The target is a putative Se/S carrier protein-like domain-containing protein from Clostridiaceae.

Target sequence: MEEYVFITFDSTNFALQAEDYLKKNNFSVTIIPTPREVTQSCGLSIRLNSAGIDEVKEIIGTQKIKIKSIYFLKKENGFKKIEEVKLS

Starting antibody Fv, numbered sequentially along each chain: VH: EVQLVESGGGLVKPGGSLKLSCAASGFTFSNYIMSWVRQSPEKRLEWVATILGTGSSTYYPDSVKGRFTISRDNAKNTLYLQMSSLRSDDTAIYYCTRDRGPEDGIQYWGQGTILTVSS VL: DIVVTQSPKFMSTSAGDRVSITCKARQDFSTIYNWYQQKPGQSPKLLIYRDNTRNTGVPDRFTGSGSGTDFTLTISSVQSEDVADYFCQQDKYLPYTFGAGTKLELK

Structure prediction before any mutation:
């Protein structure tokens, strides 16, 4: 089962700005369609391929990117489990 | 002062090709996502292409995907749009655009360059 | 693609009047709208971004409002320099899509 962290955004522009910033700073990320279970977010999300949650929180603190929420996705026995990561 | 100056528009027959250029100045070009937006003779605005500041990703609507290629040369502060398989409904003013950075909205628009596709 | 329906297409009004231009998206999305003004012979200019934030230099008479699928640009007291075409733009889904435009004239 594959687990990953993904970041959601209020607009597509914010998602593309974040992709550009993260790639410029050598984070490995992938644009993905926002999972259907996540509502009220734009249709593009960023999957973190190698960066951890702590690194993302530091980047958010710099205010160089504007995110909506961070989620953790896990698949168990064919069921998808999505849990929001609380930003302190 | 931010300036965006498009060039390369002209008259092309259907099926033809043309490359547009946009010279950028007054900002650190590589820091910004750039886009092309076109305006038809009926004044309809349509987003055409977007390229990241790094150049690592490009995005297109289905109407131009596979026919248009956005590119950039960060050393020359220049944005490009290579267009091929042109059709009459590609006739428009093509604007080079820059966003507000992490804010939303298209803050800067060039003066536009005119493409006419006609038999 | 998200279709954005802008109305009215055409508006003829008197200086000093209050006018409103509406954009509607299809159901079930909360969105971000940007608004653009295009004066005759000019490129579009950003007026309002993120629904209700005025761009630098935009007069207070321009306000953006709305929620859900319906968003409105209001000009509280139209001036002669406001004669232009106005466009909304949604920024929640690719492709970015614009309203068809509203032509504002005085008289």
């Amino acid at each position: 089962m594959e687990e990953y962290v993904f970041i959601t955004f209020d607009s597509t522009n914010f998602a593309l700005q974040a992709e550009d910033y993260l790639k410029k700073n050598n984070f490995s990320v992938t644009i993905i369609p926002t999972p259907r279970e996540v509502t009220q977010s734009c249709g593009l999300s960023i999957r973190l391929n190698s960066a951890g949650i702590d690194e993302v929180k530091e980047i958010i603190g710099t205010q160089k990117i504007k995110i909506k929420s961070i989620y953790f996705l896990k698949k168990e026995n064919g069921f998808k489990k999505i849990e929001e990561v609380k930003l302190s | 002062e931010v300036q965006l100056v498009e060039s390369g528009g002209g008259l092309v027959k259907p099926g033809g090709s043309l490359k547009l250029s946009c010279a950028a100045s007054g900002f650190t070009f590589s820091n910004y996502i750039m886009s092309w937006v076109r305006q038809s003779p009926e004044k309809r605005l349509e987003w055409v292409a977007t390229i990241l500041g790094t150049g690592s990703s490009t995005y297109y609507p289905d109407s131009v995907k596979g026919r248009f290629t956005i590119s950039r040369d960060n050393a020359k502060n220049t944005l490009y749009l290579q267009m091929s398989s042109l059709r009459s409904d590609d006739t428009a003013i093509y604007y080079c655009t820059r966003d507000r950075g992490p804010e939303d909205g298209i803050q800067y628009w060039g003066q536009g360059t005119i493409l006419t596709v006609s038999s | 693609d998200i279709v954005v329906t802008q109305s009215p297409k055409f508006m003829s009004t008197s200086a000093g009047d209050r006018v409103s231009i509406t954009c509607k998206a299809r159901q079930d999305f909360s969105t971000i709208y940007n608004w653009y003004q295009q004066k005759p012979g000019q490129s579009p200019k950003l007026l309002i971004y993120r629904d209700n934030t005025r761009n630098t230099g935009v007069p207070d008479r321009f306000t953006g409002s709305g929620s859900g699928t319906d968003f409105t640009l209001t000009i509280s007291s139209v001036q002669s320099e406001d004669v232009a075409d106005y466009f909304c733009q949604q920024d929640k889904y690719l492709p970015y899509t614009f309203g068809a435009g509203t032509k504002l004239e005085l008289k």

All structures and outcomes here are model predictions, and none has been tested experimentally.

## Round 1: heavy-chain Gly101

Q: What does heavy-chain p.Gly101Glu do in CDR-H3?

A: It comes out ahead of the starting design in the prediction and becomes the reference. Glycine hydrogen-bonds to the target's helical Gln17 through its backbone, whereas glutamate rests against that residue. Heavy-chain Glu103 trades its backbone bond to target Asn13 for one to Gln17 and gains a salt bridge with target Lys66, while heavy-chain Asp99 bonds to Asn13. The benefit may come from this wider rearrangement.

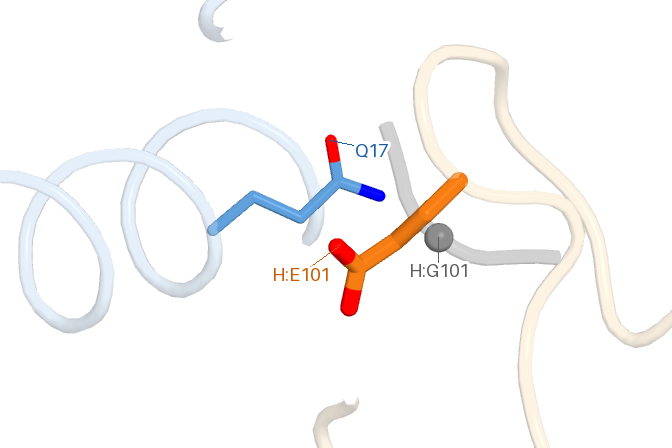
Heavy-chain p.Gly101Glu beside target Gln17, with the old side chain in gray, the new one in orange and the target in blue. Each close-up shows one of several predicted models, with close polar atoms joined by dashes; the description keeps to bonds found in a majority of the models.

## Round 2: heavy-chain Leu52

Q: How does heavy-chain p.Leu52Phe fare in CDR-H2?

A: The variant is far less likely to bind, by the model. Leucine lies against Leu16, Glu19 and Asp20 on the target helix. With phenylalanine, the model cannot place the antibody reliably, so there are no new contacts to interpret. A rigid ring may be awkward here.

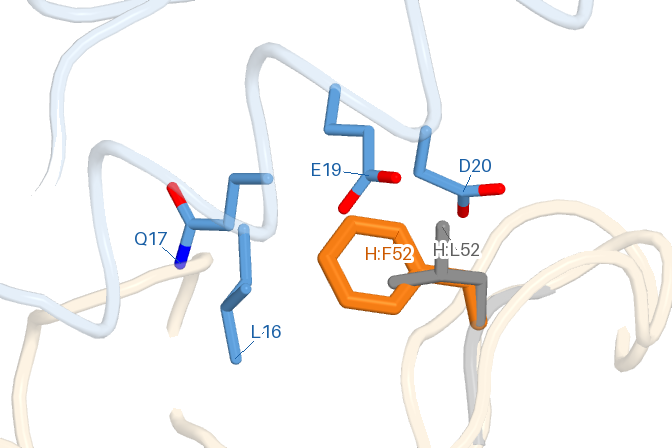
Heavy-chain p.Leu52Phe laid onto the earlier design's pose, with target Leu16, Gln17, Glu19 and Asp20.

## Round 3: heavy-chain Gly53

Q: What about heavy-chain p.Gly53Phe, next along CDR-H2?

A: This is expected to be a much weaker binder. Glycine's backbone hydrogen-bonds to target Asp20, while the variant has no trustworthy binding arrangement. A backbone this close to the helix probably leaves little room for a ring.

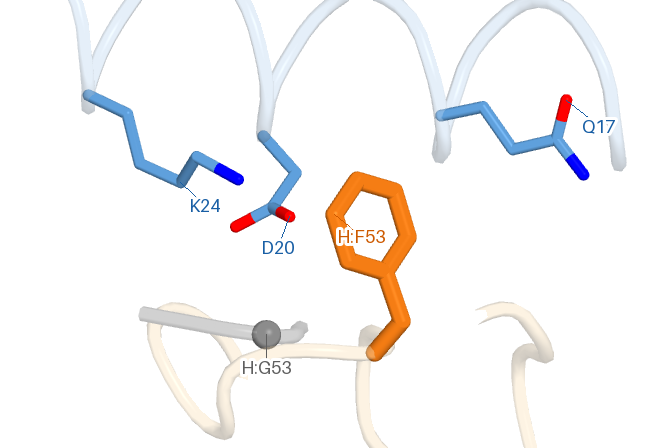
Heavy-chain p.Gly53Phe with target Gln17, Asp20 and Lys24.

## Round 4: heavy-chain Tyr59

Q: What happens with heavy-chain p.Tyr59Met in CDR-H2?

A: It falls far behind in the prediction. Tyrosine both covers target Leu16 and hydrogen-bonds to target Glu19. Methionine is hydrophobic but lacks the ring and hydroxyl, which may explain why the modelled binding position becomes uncertain.

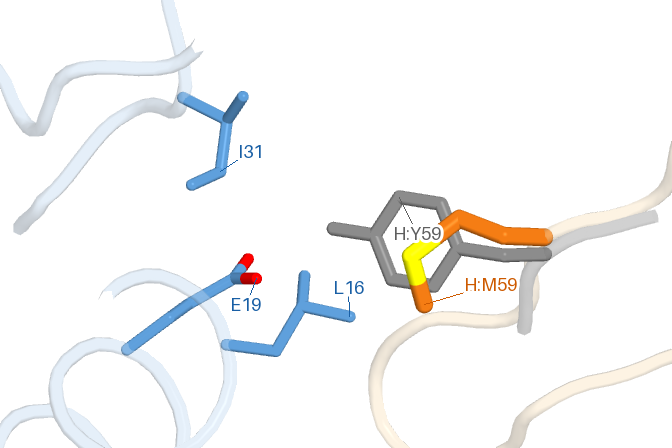
Heavy-chain p.Tyr59Met with target Leu16, Glu19 and Ile31.

## Round 5: heavy-chain Tyr59

Q: And heavy-chain p.Tyr59Arg at the same position?

A: It is predicted to bind more weakly than the reference. Arginine forms a salt bridge with target Glu19 but gives up the contact with Leu16. Heavy-chain Ser57 also loses its bonds to target Glu19 and Lys23, and light-chain Lys92 its bond to the backbone of target Gln40. Tyrosine's combination of hydrophobic and polar contact seems more useful than charge pairing alone.

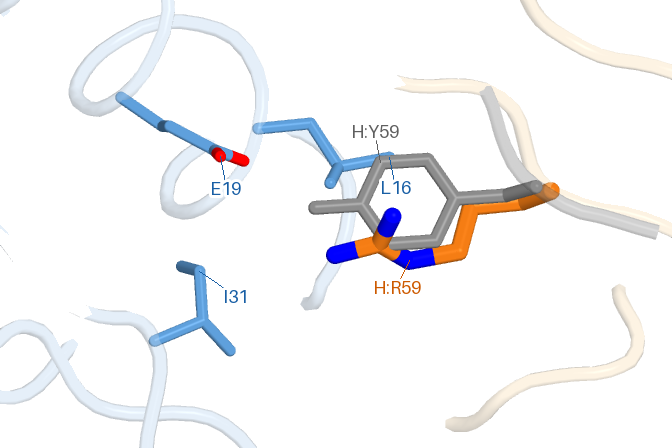
Heavy-chain p.Tyr59Arg with target Leu16, Glu19 and Ile31.

## Round 6: heavy-chain Asp104

Q: What is the effect of heavy-chain p.Asp104Gln in CDR-H3?

A: The variant is inferior by the score. Aspartate hydrogen-bonds to target Ser11 and Asn13 and touches Phe14. The longer, neutral glutamine keeps Ser11 and Phe14 but misses Asn13. Heavy-chain Asp99 loses its Asn13 bond too, and the salt bridge to target Lys66 disappears. Light-chain contacts shift, including a new bond from Asp91 to Asn13, but apparently do not compensate.

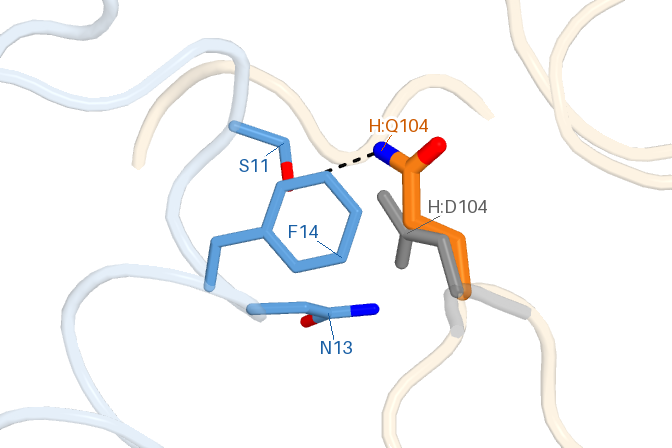
Heavy-chain p.Asp104Gln with target Ser11, Asn13 and Phe14.

## Round 7: heavy-chain Ser57

Q: Where does heavy-chain p.Ser57Asp, in CDR-H2, leave the design?

A: It comes out about level in the prediction, and the reference stays. Serine hydrogen-bonds to target Glu19 and Lys23. Aspartate makes a salt bridge with Lys23 but brings negative charge close to Glu19, and some other contacts lapse, including heavy-chain Thr54's side-chain bond to target Asp20. Gains and costs plausibly cancel.

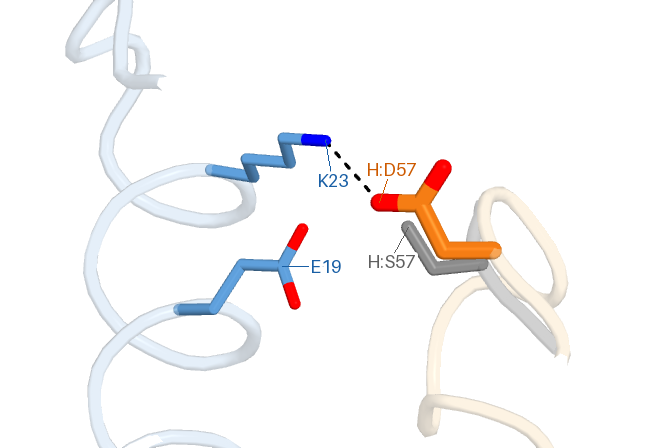
Heavy-chain p.Ser57Asp with target Glu19 and Lys23.

## Round 8: heavy-chain Gly53

Q: How does heavy-chain p.Gly53Ser compare in CDR-H2?

A: It is predicted to bind more tightly and becomes the reference. Serine keeps glycine's backbone bond to target Asp20 and adds side-chain bonds to Asp20 and Lys24. A small hydroxyl that can both donate and accept seems well suited to this acid and base. The gain comes even though heavy-chain Thr54 loses its bonds to Asp20 and heavy-chain Leu52 loses touch with target Leu16.

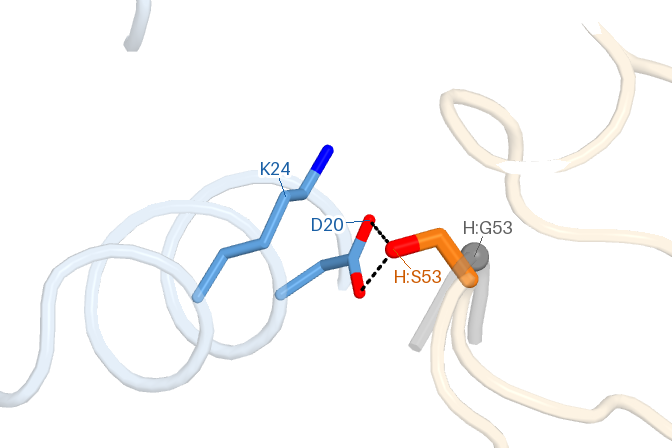
Heavy-chain p.Gly53Ser with target Asp20 and Lys24.

## Round 9: heavy-chain Ser53

Q: What follows from heavy-chain p.Ser53Asp at that same spot?

A: The design is expected to be a far weaker binder. Aspartate keeps the backbone bond to target Asp20 and forms a salt bridge with target Lys24, but it replaces serine's hydroxyl with a negative charge pressed against Asp20. Heavy-chain Asn31 also loses its backbone bond to Lys24. Repulsion at such close quarters probably outweighs the salt bridge.

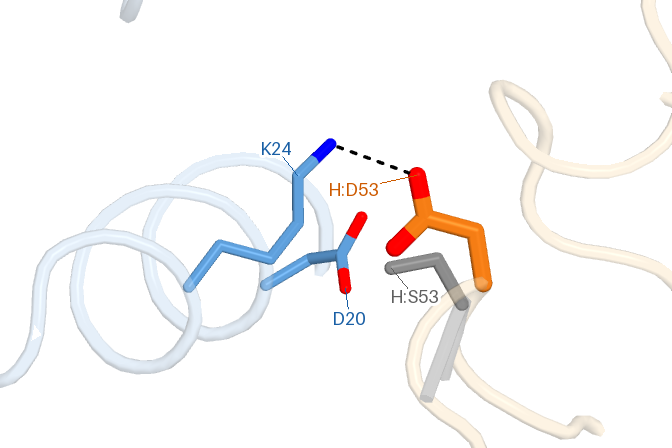
Heavy-chain p.Ser53Asp with target Asp20 and Lys24.

## Round 10: heavy-chain Arg100

Q: What does heavy-chain p.Arg100Asn do in CDR-H3?

A: It is superior by the score and is carried forward as the reference. Arginine has no consistent contact with the target, and asparagine only grazes target Gln17. Elsewhere, heavy-chain Asp99 gains a bond to Gln17 and light-chain Tyr96 bonds to the backbone of target Asn13, although heavy-chain Glu101 now sits near the like-charged target Asp20. The effect is probably indirect, perhaps through how the loop settles.

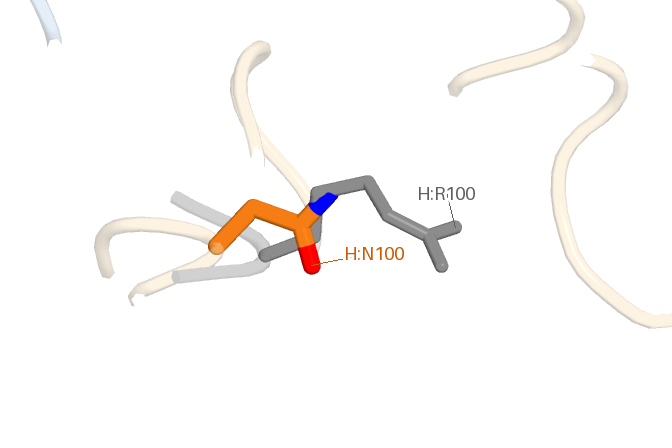
Heavy-chain p.Arg100Asn, with no target residue close enough to be drawn.

## Round 11: heavy-chain Asp104

Q: How does the design respond to heavy-chain p.Asp104Gly in CDR-H3?

A: It is less likely to bind, by the model. Aspartate's hydrogen bonds to target Ser11 and Asn13 vanish, and glycine only brushes Asn13 and Phe14. Heavy-chain Asp99 and Glu103 lose bonds to target Gln17, though heavy-chain Pro102 now touches target Lys66. Together with glutamine's result, this suggests that the short carboxylate helps anchor the loop at the start of the helix.

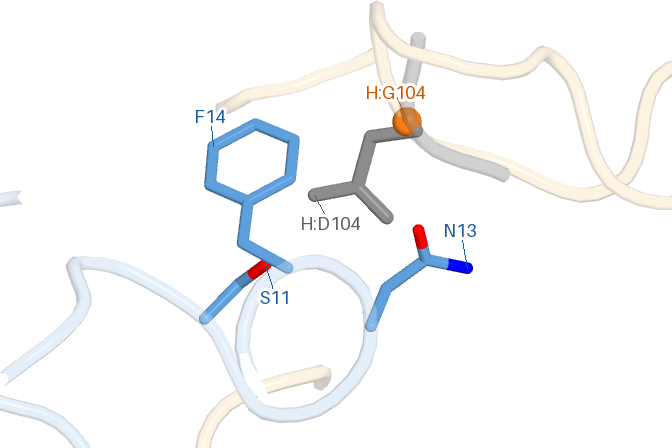
Heavy-chain p.Asp104Gly with target Ser11, Asn13 and Phe14.

## Round 12: heavy-chain Leu52

Q: What comes of heavy-chain p.Leu52Tyr in CDR-H2?

A: It comes out behind in the prediction. Leucine now touches target Glu19 and Asp20. Tyrosine keeps these contacts, reaches Leu16 and hydrogen-bonds to Glu19, but heavy-chain Ser57 loses its bonds to target Glu19 and Lys23. The ring seems to gain its contacts at a neighbor's expense.

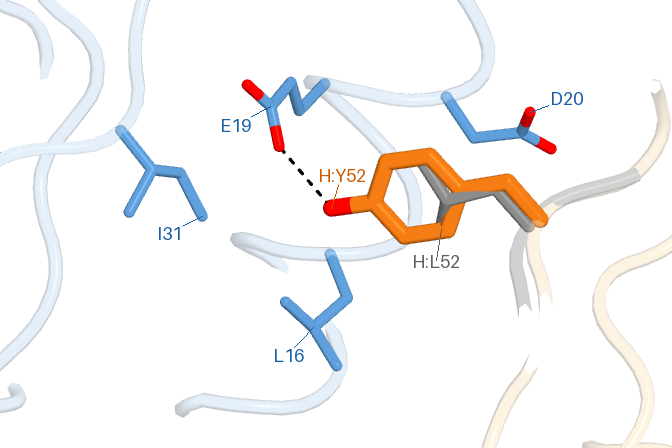
Heavy-chain p.Leu52Tyr with target Leu16, Glu19, Asp20 and Ile31.

## Round 13: light-chain Tyr96

Q: What does light-chain p.Tyr96Phe do in CDR-L3?

A: Predicted binding is about the same, so the reference stands. Both rings rest against target Thr12. Removing the hydroxyl costs the bond to the backbone of target Asn13, while phenylalanine picks up contact with target Leu16, apparently an even trade.

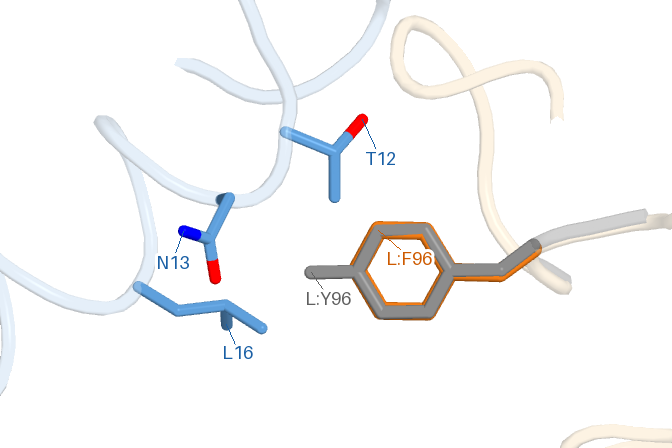
Light-chain p.Tyr96Phe with target Thr12, Asn13 and Leu16.

## Round 14: heavy-chain Asn31

Q: How does heavy-chain p.Asn31Asp fare in CDR-H1?

A: It is roughly tied by the score and is not kept. Both residues hydrogen-bond to target Lys24 through their backbone, and no salt bridge appears. That probably explains why the side-chain swap matters so little.

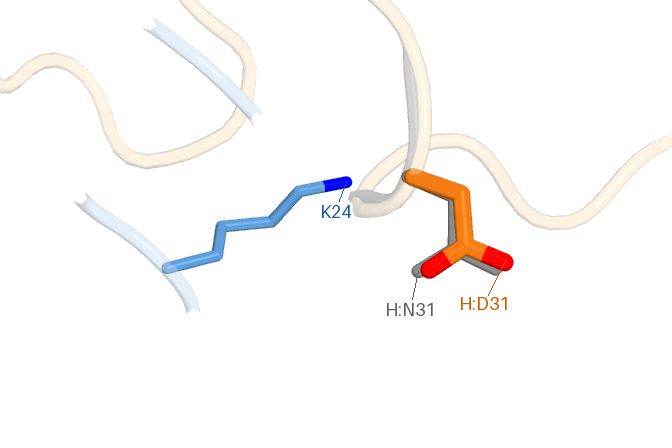
Heavy-chain p.Asn31Asp with target Lys24.

## Round 15: light-chain Ile32

Q: What happens with light-chain p.Ile32Asp in CDR-L1?

A: The variant is about as likely to bind, by the model, and the reference is unchanged. Isoleucine sits against the target's loop residues Asp10 and Ser11, which aspartate scarcely reaches. Light-chain Asp91 gains a backbone bond to target Thr12. The isoleucine contact seems either to contribute little or to be easily offset.

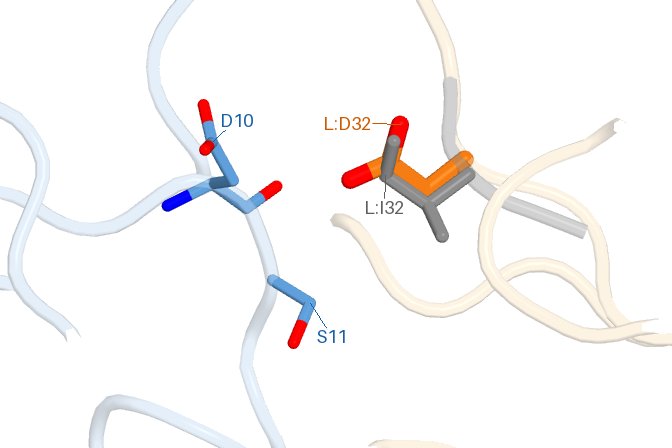
Light-chain p.Ile32Asp with target Asp10 and Ser11.

## Round 16: heavy-chain Leu52

Q: What does heavy-chain p.Leu52Phe do now that the heavy chain carries Ser53 and Asn100?

A: It is predicted to bind more weakly, though the drop is smaller than in round 2. This time contacts can be read: phenylalanine adds target Leu16 to leucine's Glu19 and Asp20, while heavy-chain Ser57 loses its bond to Glu19. As with tyrosine, aromatic bulk appears to disturb the neighboring polar contact.

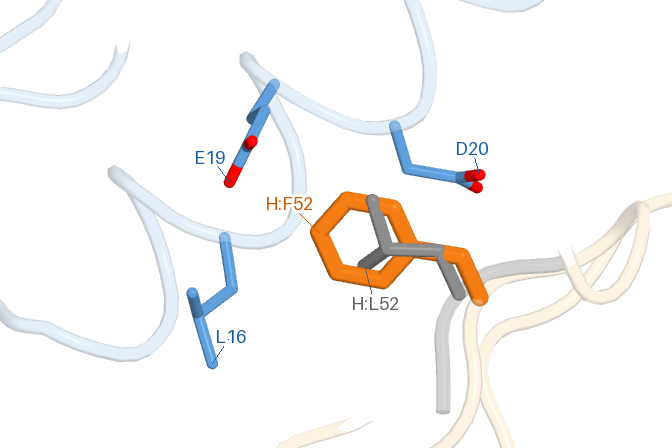
Heavy-chain p.Leu52Phe with target Leu16, Glu19 and Asp20.

## Round 17: light-chain Asp91

Q: What is the effect of light-chain p.Asp91Ile in CDR-L3?

A: It finishes about even in the prediction and is not adopted. Isoleucine keeps the contact with target Ser11 and the backbone-to-backbone bond with Thr12, but loses aspartate's bond to the Asn13 backbone. Light-chain Tyr96 gains contacts with Asn13, while heavy-chain bonds from Asn31 to target Lys24 and from Asp99 to target Gln17 drop away. The preserved backbone bond may explain the tolerance.

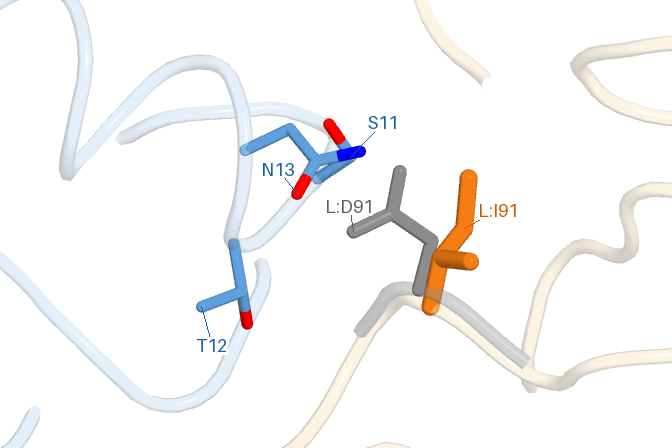
Light-chain p.Asp91Ile with target Ser11, Thr12 and Asn13.

## The final design

The best design is the reference from round 10, carrying heavy-chain p.Gly53Ser, p.Arg100Asn and p.Gly101Glu. It comes out far ahead of the start in the prediction, with a confidently modelled interface.

Final sequence: VH: EVQLVESGGGLVKPGGSLKLSCAASGFTFSNYIMSWVRQSPEKRLEWVATILSTGSSTYYPDSVKGRFTISRDNAKNTLYLQMSSLRSDDTAIYYCTRDNEPEDGIQYWGQGTILTVSS VL: DIVVTQSPKFMSTSAGDRVSITCKARQDFSTIYNWYQQKPGQSPKLLIYRDNTRNTGVPDRFTGSGSGTDFTLTISSVQSEDVADYFCQQDKYLPYTFGAGTKLELK

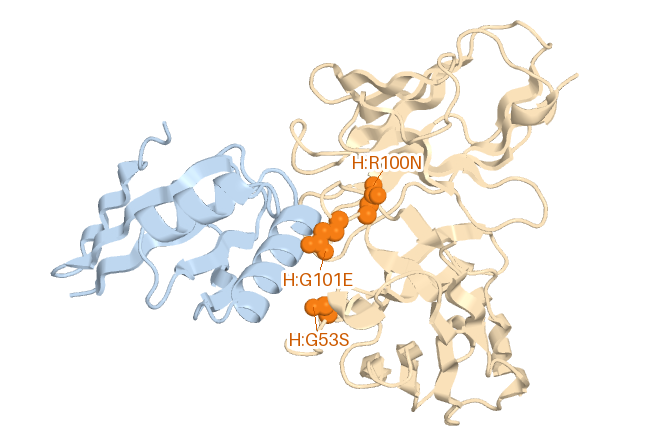
The whole final complex, with the target in pale blue, the binder in pale orange and side chains that differ from the start as orange spheres.

## What this target wants

The predictions favor a binder that follows the target helix from Thr12 to Lys24. In CDR-H2, that means heavy-chain Leu52 against Glu19 and Asp20, a small hydroxyl at heavy-chain 53 for Asp20, and heavy-chain Tyr59 to serve both Leu16 and Glu19. Heavy-chain Ser57 links Glu19 and Lys23, and heavy-chain Ile33 covers Leu16, Gln17 and Asp20.

In CDR-H3, the model prefers Asp104 for target Ser11 and Asn13, Glu101 against target Gln17, and asparagine over arginine at position 100. Light-chain residues 91 to 94 hold target Thr12 and the stretch from Gln40 to Leu44, in good part through backbone bonds. Light-chain 32, 91 and 96 and heavy-chain 31 and 57 each tolerate the replacement tried.

The predictions disfavor aromatic rings at heavy-chain 52 and 53, an acid at 53 hard against target Asp20, and the tested replacements for heavy-chain Tyr59 and Asp104. On this helix, where acids and bases sit side by side, a new salt bridge is not enough, and a side chain that fits while leaving the key polar contacts in place tends to do better in the model.